Researcher: This site mixes greasy side chains with polar and charged ones, mostly on helices. How does a nanobody cover the former without leaving the latter buried and unpartnered? The target is a nuclear transport factor 2 family protein from Chitinophagaceae.

Target: MNKRNAELQSIKNTITLYIGGIYTGDIEMLRKAFHPKAMMYGTSPDNVTIVEIEGLYNFVASHKPLSETGEPHYCFISSIQYAGNAASVEMIGESAYGNDYTNYFQLLKIDGKWVIASKSYNATASKP

Starting nanobody, numbered sequentially: EVQLVESGGGLVQAGGSLRLSCVASGIPVRKSVIAWYRQPPGNERDWVATIVGSLTDEADSVKGRFTVSRDNAKNTLYLQMNSLEPEDTATYYCWDIHNNIWGQGTLVTVSS

The predicted pose of the binder on its target:
């Protein structure tokens, strides 16, 4: 595997921890995906959210995990781009908690490990 | 504690098929993030495929030939390998990304 493909896979592994953490409700899995100082920015029909990432952990902890509701967790990584130790990932069509999300992640490679430094999203209610 | 055990490896002719199993204990596979990797002789480990939630993804070199799947009742992941090529010769491992636990591996040898 060439160095570019190995780097892209390392970035994907970090996003996979996010996906798994949301699906299972595993907060420690999410903590391994995110930097401790990460921020989350989001829009929904009636709200704008600007919080430290702990807000995501509190939200996930207060809801039944998708693995228990039987709700499919559709996630498509539509792009991964990086330069040096900075990366961006777009994930469209994440279905969770009755909403559809488009997520934009910004990542940094710190001490040899890719971590999510920010997540921004738009949320709309899922159609029945 | 999480433990992963691979099986199903062996000697196979080019063009043949094998199905590898990764049996997990200590965690339900439906709640885990597990990937398949392989290590060709004398080389580094390379990513092969991942399954998490509804997401499946395979490396470009195996896409269309290898399929990853999960059987929650047996707590097992599978790697179905079709149209095998000599370049697929490697020890195949499953890796629990969250817990950083690797299986011991199962050897696949594809002869020409």
């Amino acid at each position: 595997m060439n160095k570019r493909n190995a780097e892209l896979q390392s970035i994907k592994n970090t996003i996979t921890l996010y996906i798994g953490g949301i699906y299972t409700g595993d907060i420690e899995m999410l903590r391994k995906a995110f930097h401790p100082k990460a921020m989350m920015y989001g829009t929904s029909p009636d709200n704008v959210t600007i919080v430290e990432i702990e807000g995501l952990y509190n939200f996930v902890a207060s809801h039944k995990p998708l693995s228990e509701t039987g709700e499919p967790h559709y996630c498509f990584i539509s792009s991964i781009q990086y330069a040096g130790n900075a990366a961006s990932v777009e994930m469209i069509g994440e279905s969770a908690y009755g909403n559809d999300y488009t997520n934009y992640f910004q990542l940094l490679k710190i001490d040899g490990k890719w971590v999510i430094a920010s997540k921004s999203y738009n949320a709309t209610a899922s159609k029945p | 504690e999480v433990q992963l055990v691979e099986s199903g490896g062996g000697l196979v002719q080019a063009g043949g098929s094998l199905r590898l199993s990764c049996v997990a204990s200590g965690i339900p596979v439906r709640k885990s993030v597990i990937a398949w990797y392989r290590q060709p002789p004398g080389n580094e480990r390379d990513w092969v495929a991942t399954i998490v939630g509804s997401l499946t993804d395979e490396a470009d070199s195996v896409k269309g030939r290898f399929t990853v799947s999960r059987d929650n009742a047996k707590n097992t992941l599978y790697l179905q390998m079709n149209s095998l090529e000599p370049e697929d010769t490697a020890t195949y491992y499953c890796w629990d990304i969250h817990n950083n636990i690797w299986g011991q591996g199962t050897l696949v040898t594809v002869s020409s």

Modeller: Every structure and change in binding here is computed, not measured. The starting sequence is our first baseline.

Researcher: What does the first trial, Gly53Glu+Ser54Pro+Ile97Val, do?

Modeller: The modelled interface deteriorates sharply, leaving no reliable pose. In the baseline's CDR2, Gly53 grazes target Tyr23 and Ser54 hydrogen-bonds to the backbone of target His73 and Tyr74; CDR3's Ile97 rests on target Leu17. Proline lacks serine's hydroxyl, but no single replacement can be blamed.

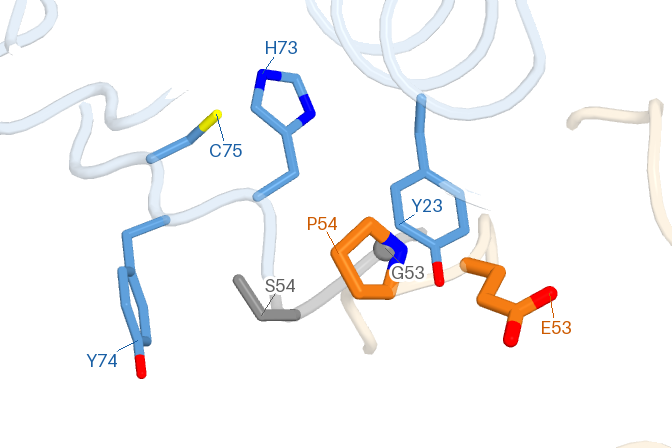
Ser54Pro and Gly53Glu near target Tyr23, His73 and Tyr74, with old side chains gray, new ones orange and target residues blue. Dashes in these pictures mark polar contacts in a single prediction; the text follows the consensus of the predictions, so the two can differ.

Researcher: And Ile97Thr alone?

Modeller: It deteriorates badly, with no dependable placement. Threonine may be too short to cover target Leu17.

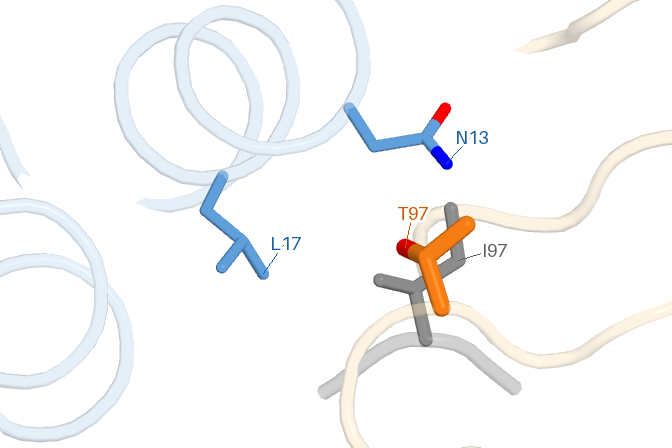
Ile97Thr beside target Asn13 and Leu17.

Researcher: Val33Leu, in CDR1?

Modeller: The model deteriorates severely and settles on no pose. Valine lies against target Thr16 and Met29, where a longer side chain may not fit.

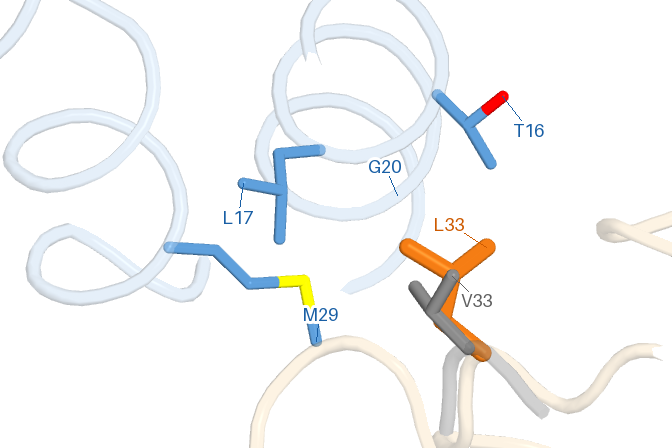
Val33Leu with target Thr16 and Met29.

Researcher: Val52Ile+Gly53Asn+Leu55Phe, all in CDR2?

Modeller: A large deterioration, with the placement uncertain. Baseline Val52 contacts target Thr16 and Ile19, Gly53 skims Tyr23, and Leu55 just reaches Ile19 and Cys75. Enlarging all three may crowd the loop.

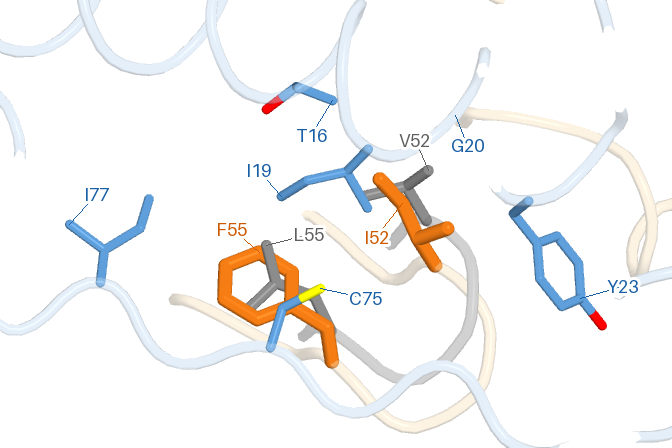
Val52Ile and Leu55Phe near target Thr16, Ile19 and Cys75.

Researcher: Leu55Tyr?

Modeller: The modelled interface improves, and this becomes the baseline. Tyrosine lies against target Thr16, Ile19 and Cys75, apparently filling space that leucine leaves open. Binder Ser54 also gains a hydrogen bond to the backbone of target Pro72.

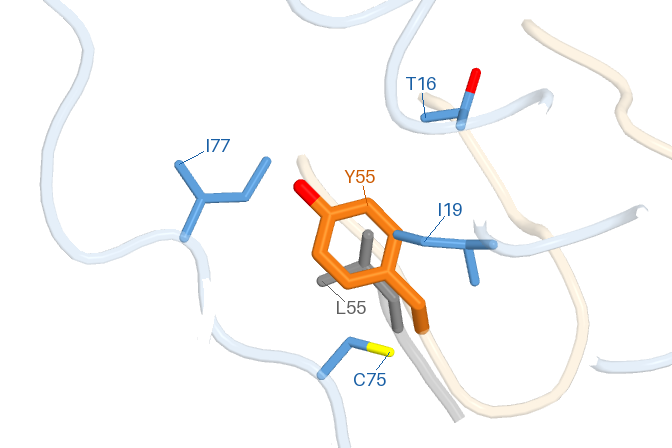
Leu55Tyr with target Thr16, Ile19, Cys75 and Ile77.

Researcher: Val52Ser+Tyr55Trp+Ile97Thr?

Modeller: It deteriorates greatly, and the nanobody docks differently. All three positions leave the helix bearing target Thr16: Ser52 brushes target Phe59 and His63, Trp55 meets target Tyr97 and Gly98, and Thr97 bonds through its backbone to target Asn58. Ile97Thr is already harmful alone, so the others are hard to judge.

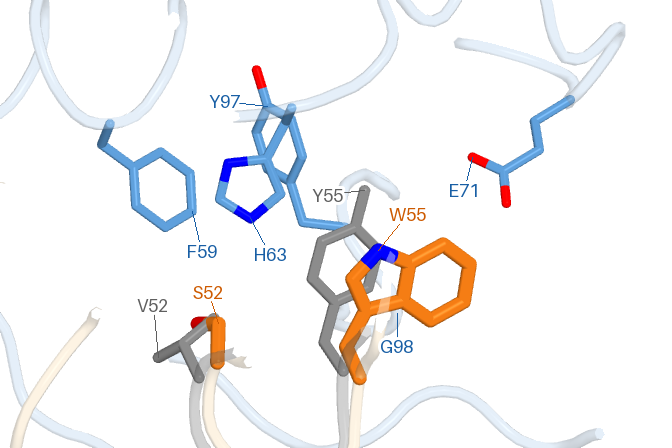
Tyr55Trp and Val52Ser near target Phe59, His63, Tyr97 and Gly98, with the old binder overlaid on the new pose.

Researcher: Val33Phe+Ser54Leu+Asp57Ser?

Modeller: The interface deteriorates markedly as the pose shifts. Phe33 adds contact with target Gly20, but Leu54 trades backbone hydrogen bonds for packing on target Pro72 and Tyr74, and CDR2's Ser57 loses aspartate's salt bridge to target Lys12. The added bulk seems a poor exchange for those polar links.

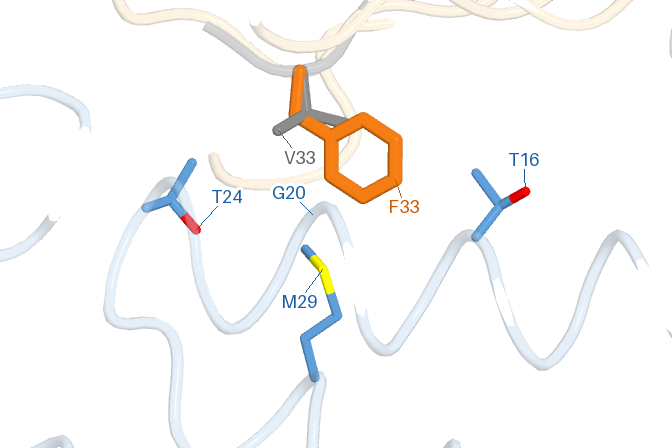
Val33Phe near target Thr16, Gly20 and Met29, with the old binder overlaid on the new pose.

Researcher: Ser54Asn+Tyr55Phe+His98Trp?

Modeller: A steep deterioration. Asn54 keeps the bond to target Pro72 but not His73, and Phe55 leaves target Thr16 while reaching Ile77. In CDR3, Trp98 retains histidine's contacts with target Met29 and Lys32 and adds Glu28. These modest differences don't explain so large a drop.

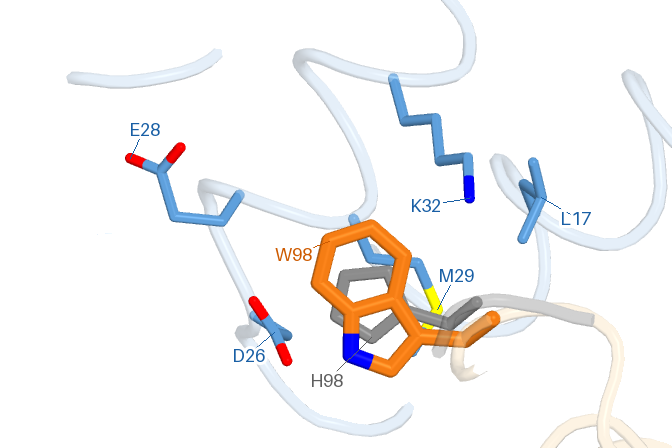
His98Trp with target Glu28, Met29 and Lys32.

Researcher: Tyr55Asp?

Modeller: The modelled interface deteriorates drastically, and no credible pose remains. A short, charged side chain probably cannot replace a ring against target Ile19 and Cys75.

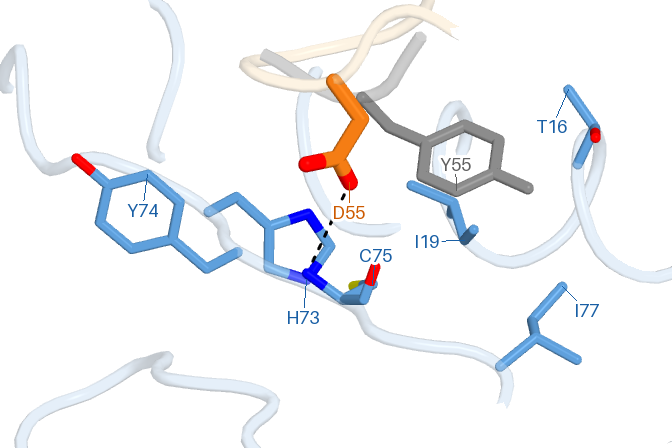
Tyr55Asp near target Thr16, Ile19 and Cys75.

Researcher: His98Val?

Modeller: The interface is essentially unchanged, so histidine stays. Valine stops packing against target Lys32 but still touches Met29 and keeps the backbone hydrogen bond to Lys32. The ring therefore looks dispensable.

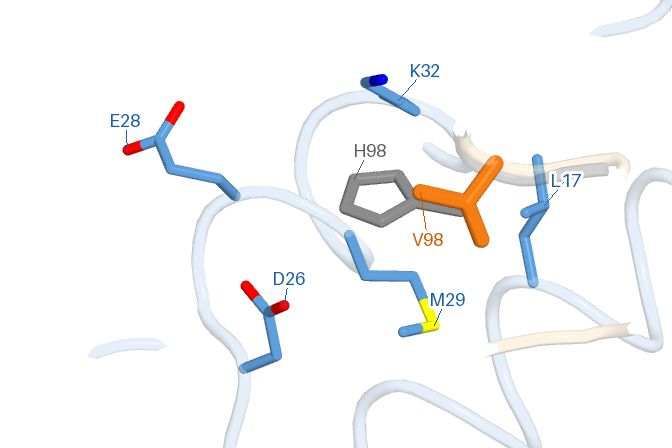
His98Val beside target Met29 and Lys32.

Researcher: Val33Phe+Ser54Arg+Tyr55Leu?

Modeller: It deteriorates heavily, without a trustworthy pose. This enlarges the residue against target Thr16 and Met29, removes the serine bonding to target Pro72 and His73, and undoes the tyrosine gain. Any could contribute.

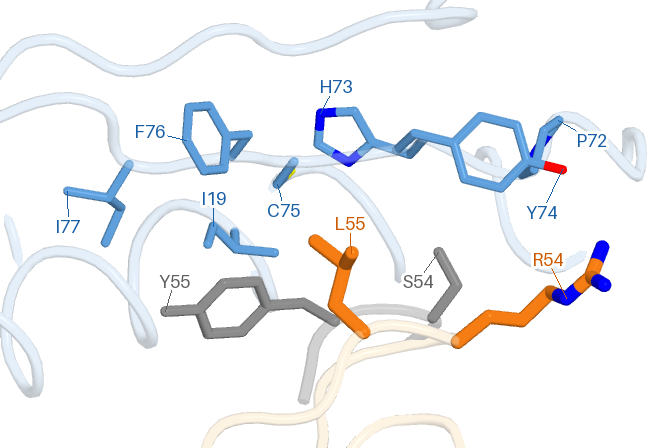
Tyr55Leu and Ser54Arg near target Ile19, Pro72 and Cys75, with the variant overlaid on the earlier pose.

Researcher: Arg30Gly+Gly53Ala+Ile97Glu?

Modeller: The modelled interface improves, and all three enter the baseline. CDR1's position 30 stays peripheral, while Ala53 now rests on target Tyr23. Glu97 preserves isoleucine's packing against target Asn13 and Leu17 and adds a hydrogen bond to Thr16. Binder Trp95 also reaches target Asn13. The gain cannot be assigned to one replacement.

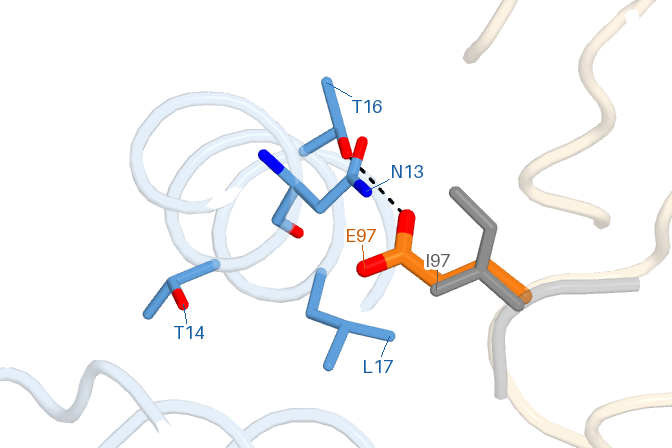
Ile97Glu with target Asn13, Thr16 and Leu17.

Researcher: Gly30Arg, restoring the arginine?

Modeller: The model holds level, and glycine stays. Arginine hydrogen-bonds to the backbone of target Ser67 without evident benefit. That suggests the preceding gain comes from position 53, 97 or both.

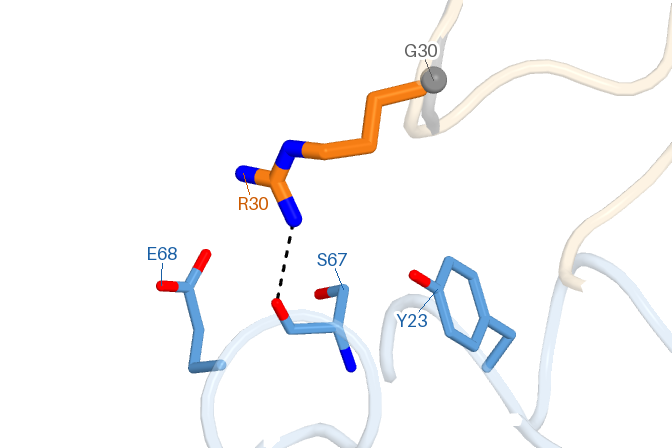
Gly30Arg near target Tyr23, Ser67 and Glu68.

Researcher: Ala53Met?

Modeller: The interface deteriorates. Methionine extends beyond target Tyr23 to Thr24 and Ser67, but binder Val52 loses target Thr16 and binder Ser54 loses its bond to target Pro72. The extra bulk seems to displace its neighbours.

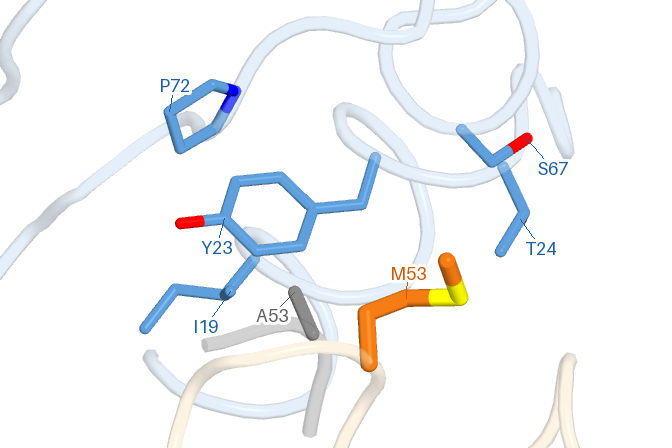
Ala53Met with target Tyr23, Thr24, Ser67 and Pro72.

Researcher: Gly30Asn?

Modeller: No appreciable change, so the baseline stands. Like glycine, asparagine only skirts target Tyr23.

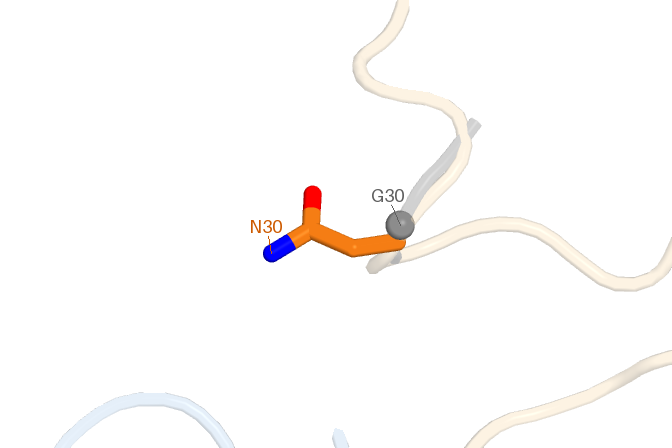
Gly30Asn, with no target residue close enough to draw.

Researcher: Glu97Arg?

Modeller: The modelled interface deteriorates substantially. Arginine still lies against target Asn13 and Leu17, but swaps the Thr16 hydrogen bond for one to Asn13's backbone, and binder Trp95 loses Asn13. Since isoleucine is tolerated here, arginine's length or positive charge may matter more than the lost bond.

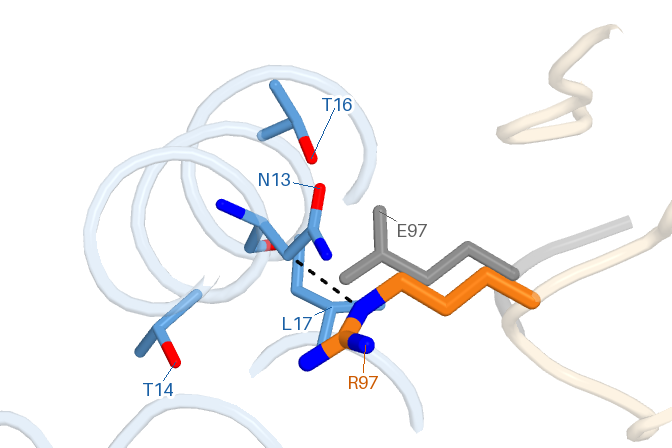
Glu97Arg beside target Asn13, Thr16 and Leu17.

Researcher: Gly30Pro+Thr50Ile+Asp57Thr?

Modeller: A major deterioration, with no convincing placement. Gly30 is peripheral and CDR2's Thr50 only brushes target Gln9 and Thr16, whereas Asp57 pairs with target Lys12. Losing that charge is a plausible cause, though proline's stiffness or isoleucine's bulk could also matter.

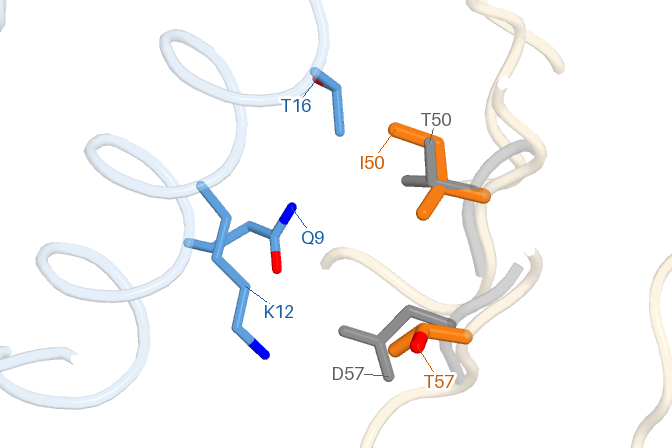
Thr50Ile and Asp57Thr near target Gln9, Lys12 and Thr16, with the variant overlaid on the earlier pose.

Researcher: Tyr55Gly?

Modeller: The interface deteriorates profoundly, and the pose becomes unreliable. Glycine removes the ring covering target Thr16, Ile19, Cys75 and Ile77, presumably leaving a gap and a looser loop.

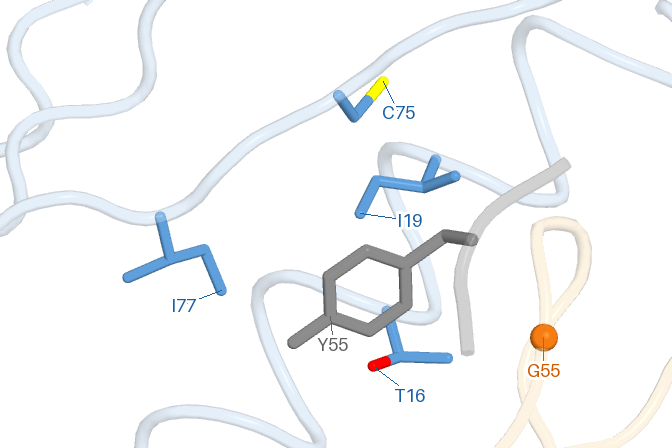
Tyr55Gly with target Thr16, Ile19, Cys75 and Ile77.

Researcher: Which design comes out best overall?

Modeller: The one carrying Arg30Gly+Gly53Ala+Leu55Tyr+Ile97Glu. Its modelled interface is confidently placed and greatly improved over the start.

Final nanobody: EVQLVESGGGLVQAGGSLRLSCVASGIPVGKSVIAWYRQPPGNERDWVATIVASYTDEADSVKGRFTVSRDNAKNTLYLQMNSLEPEDTATYYCWDEHNNIWGQGTLVTVSS

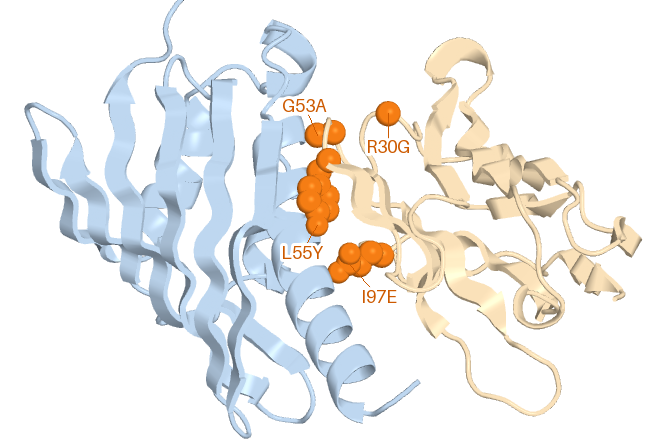
The whole final complex, with the target pale blue, the binder pale orange and side chains differing from the start as orange spheres.

Researcher: So what does this target want from a binder?

Modeller: The predictions favor tyrosine at binder position 55, spanning target Thr16, Ile19, Cys75 and Ile77; leucine does less well, and aspartate or glycine far worse. Around it they favor compact side chains: Val33 and Val52 against target Thr16, and Ala53 against Tyr23. At 97, glutamate both packs and hydrogen-bonds, isoleucine is workable, and threonine and arginine are best avoided.

They also favor keeping Ser54 for the backbone of target Pro72 and Asp57 for target Lys12, though neither is replaced alone. Framework Tyr37 and Trp47 meet target Asn13 and Gln9, respectively, and remain untested. Positions 30 and 98 tolerate some variety. Avoid extra bulk, such as leucine at 33 or methionine at 53: touching more of this target does not by itself improve predicted binding.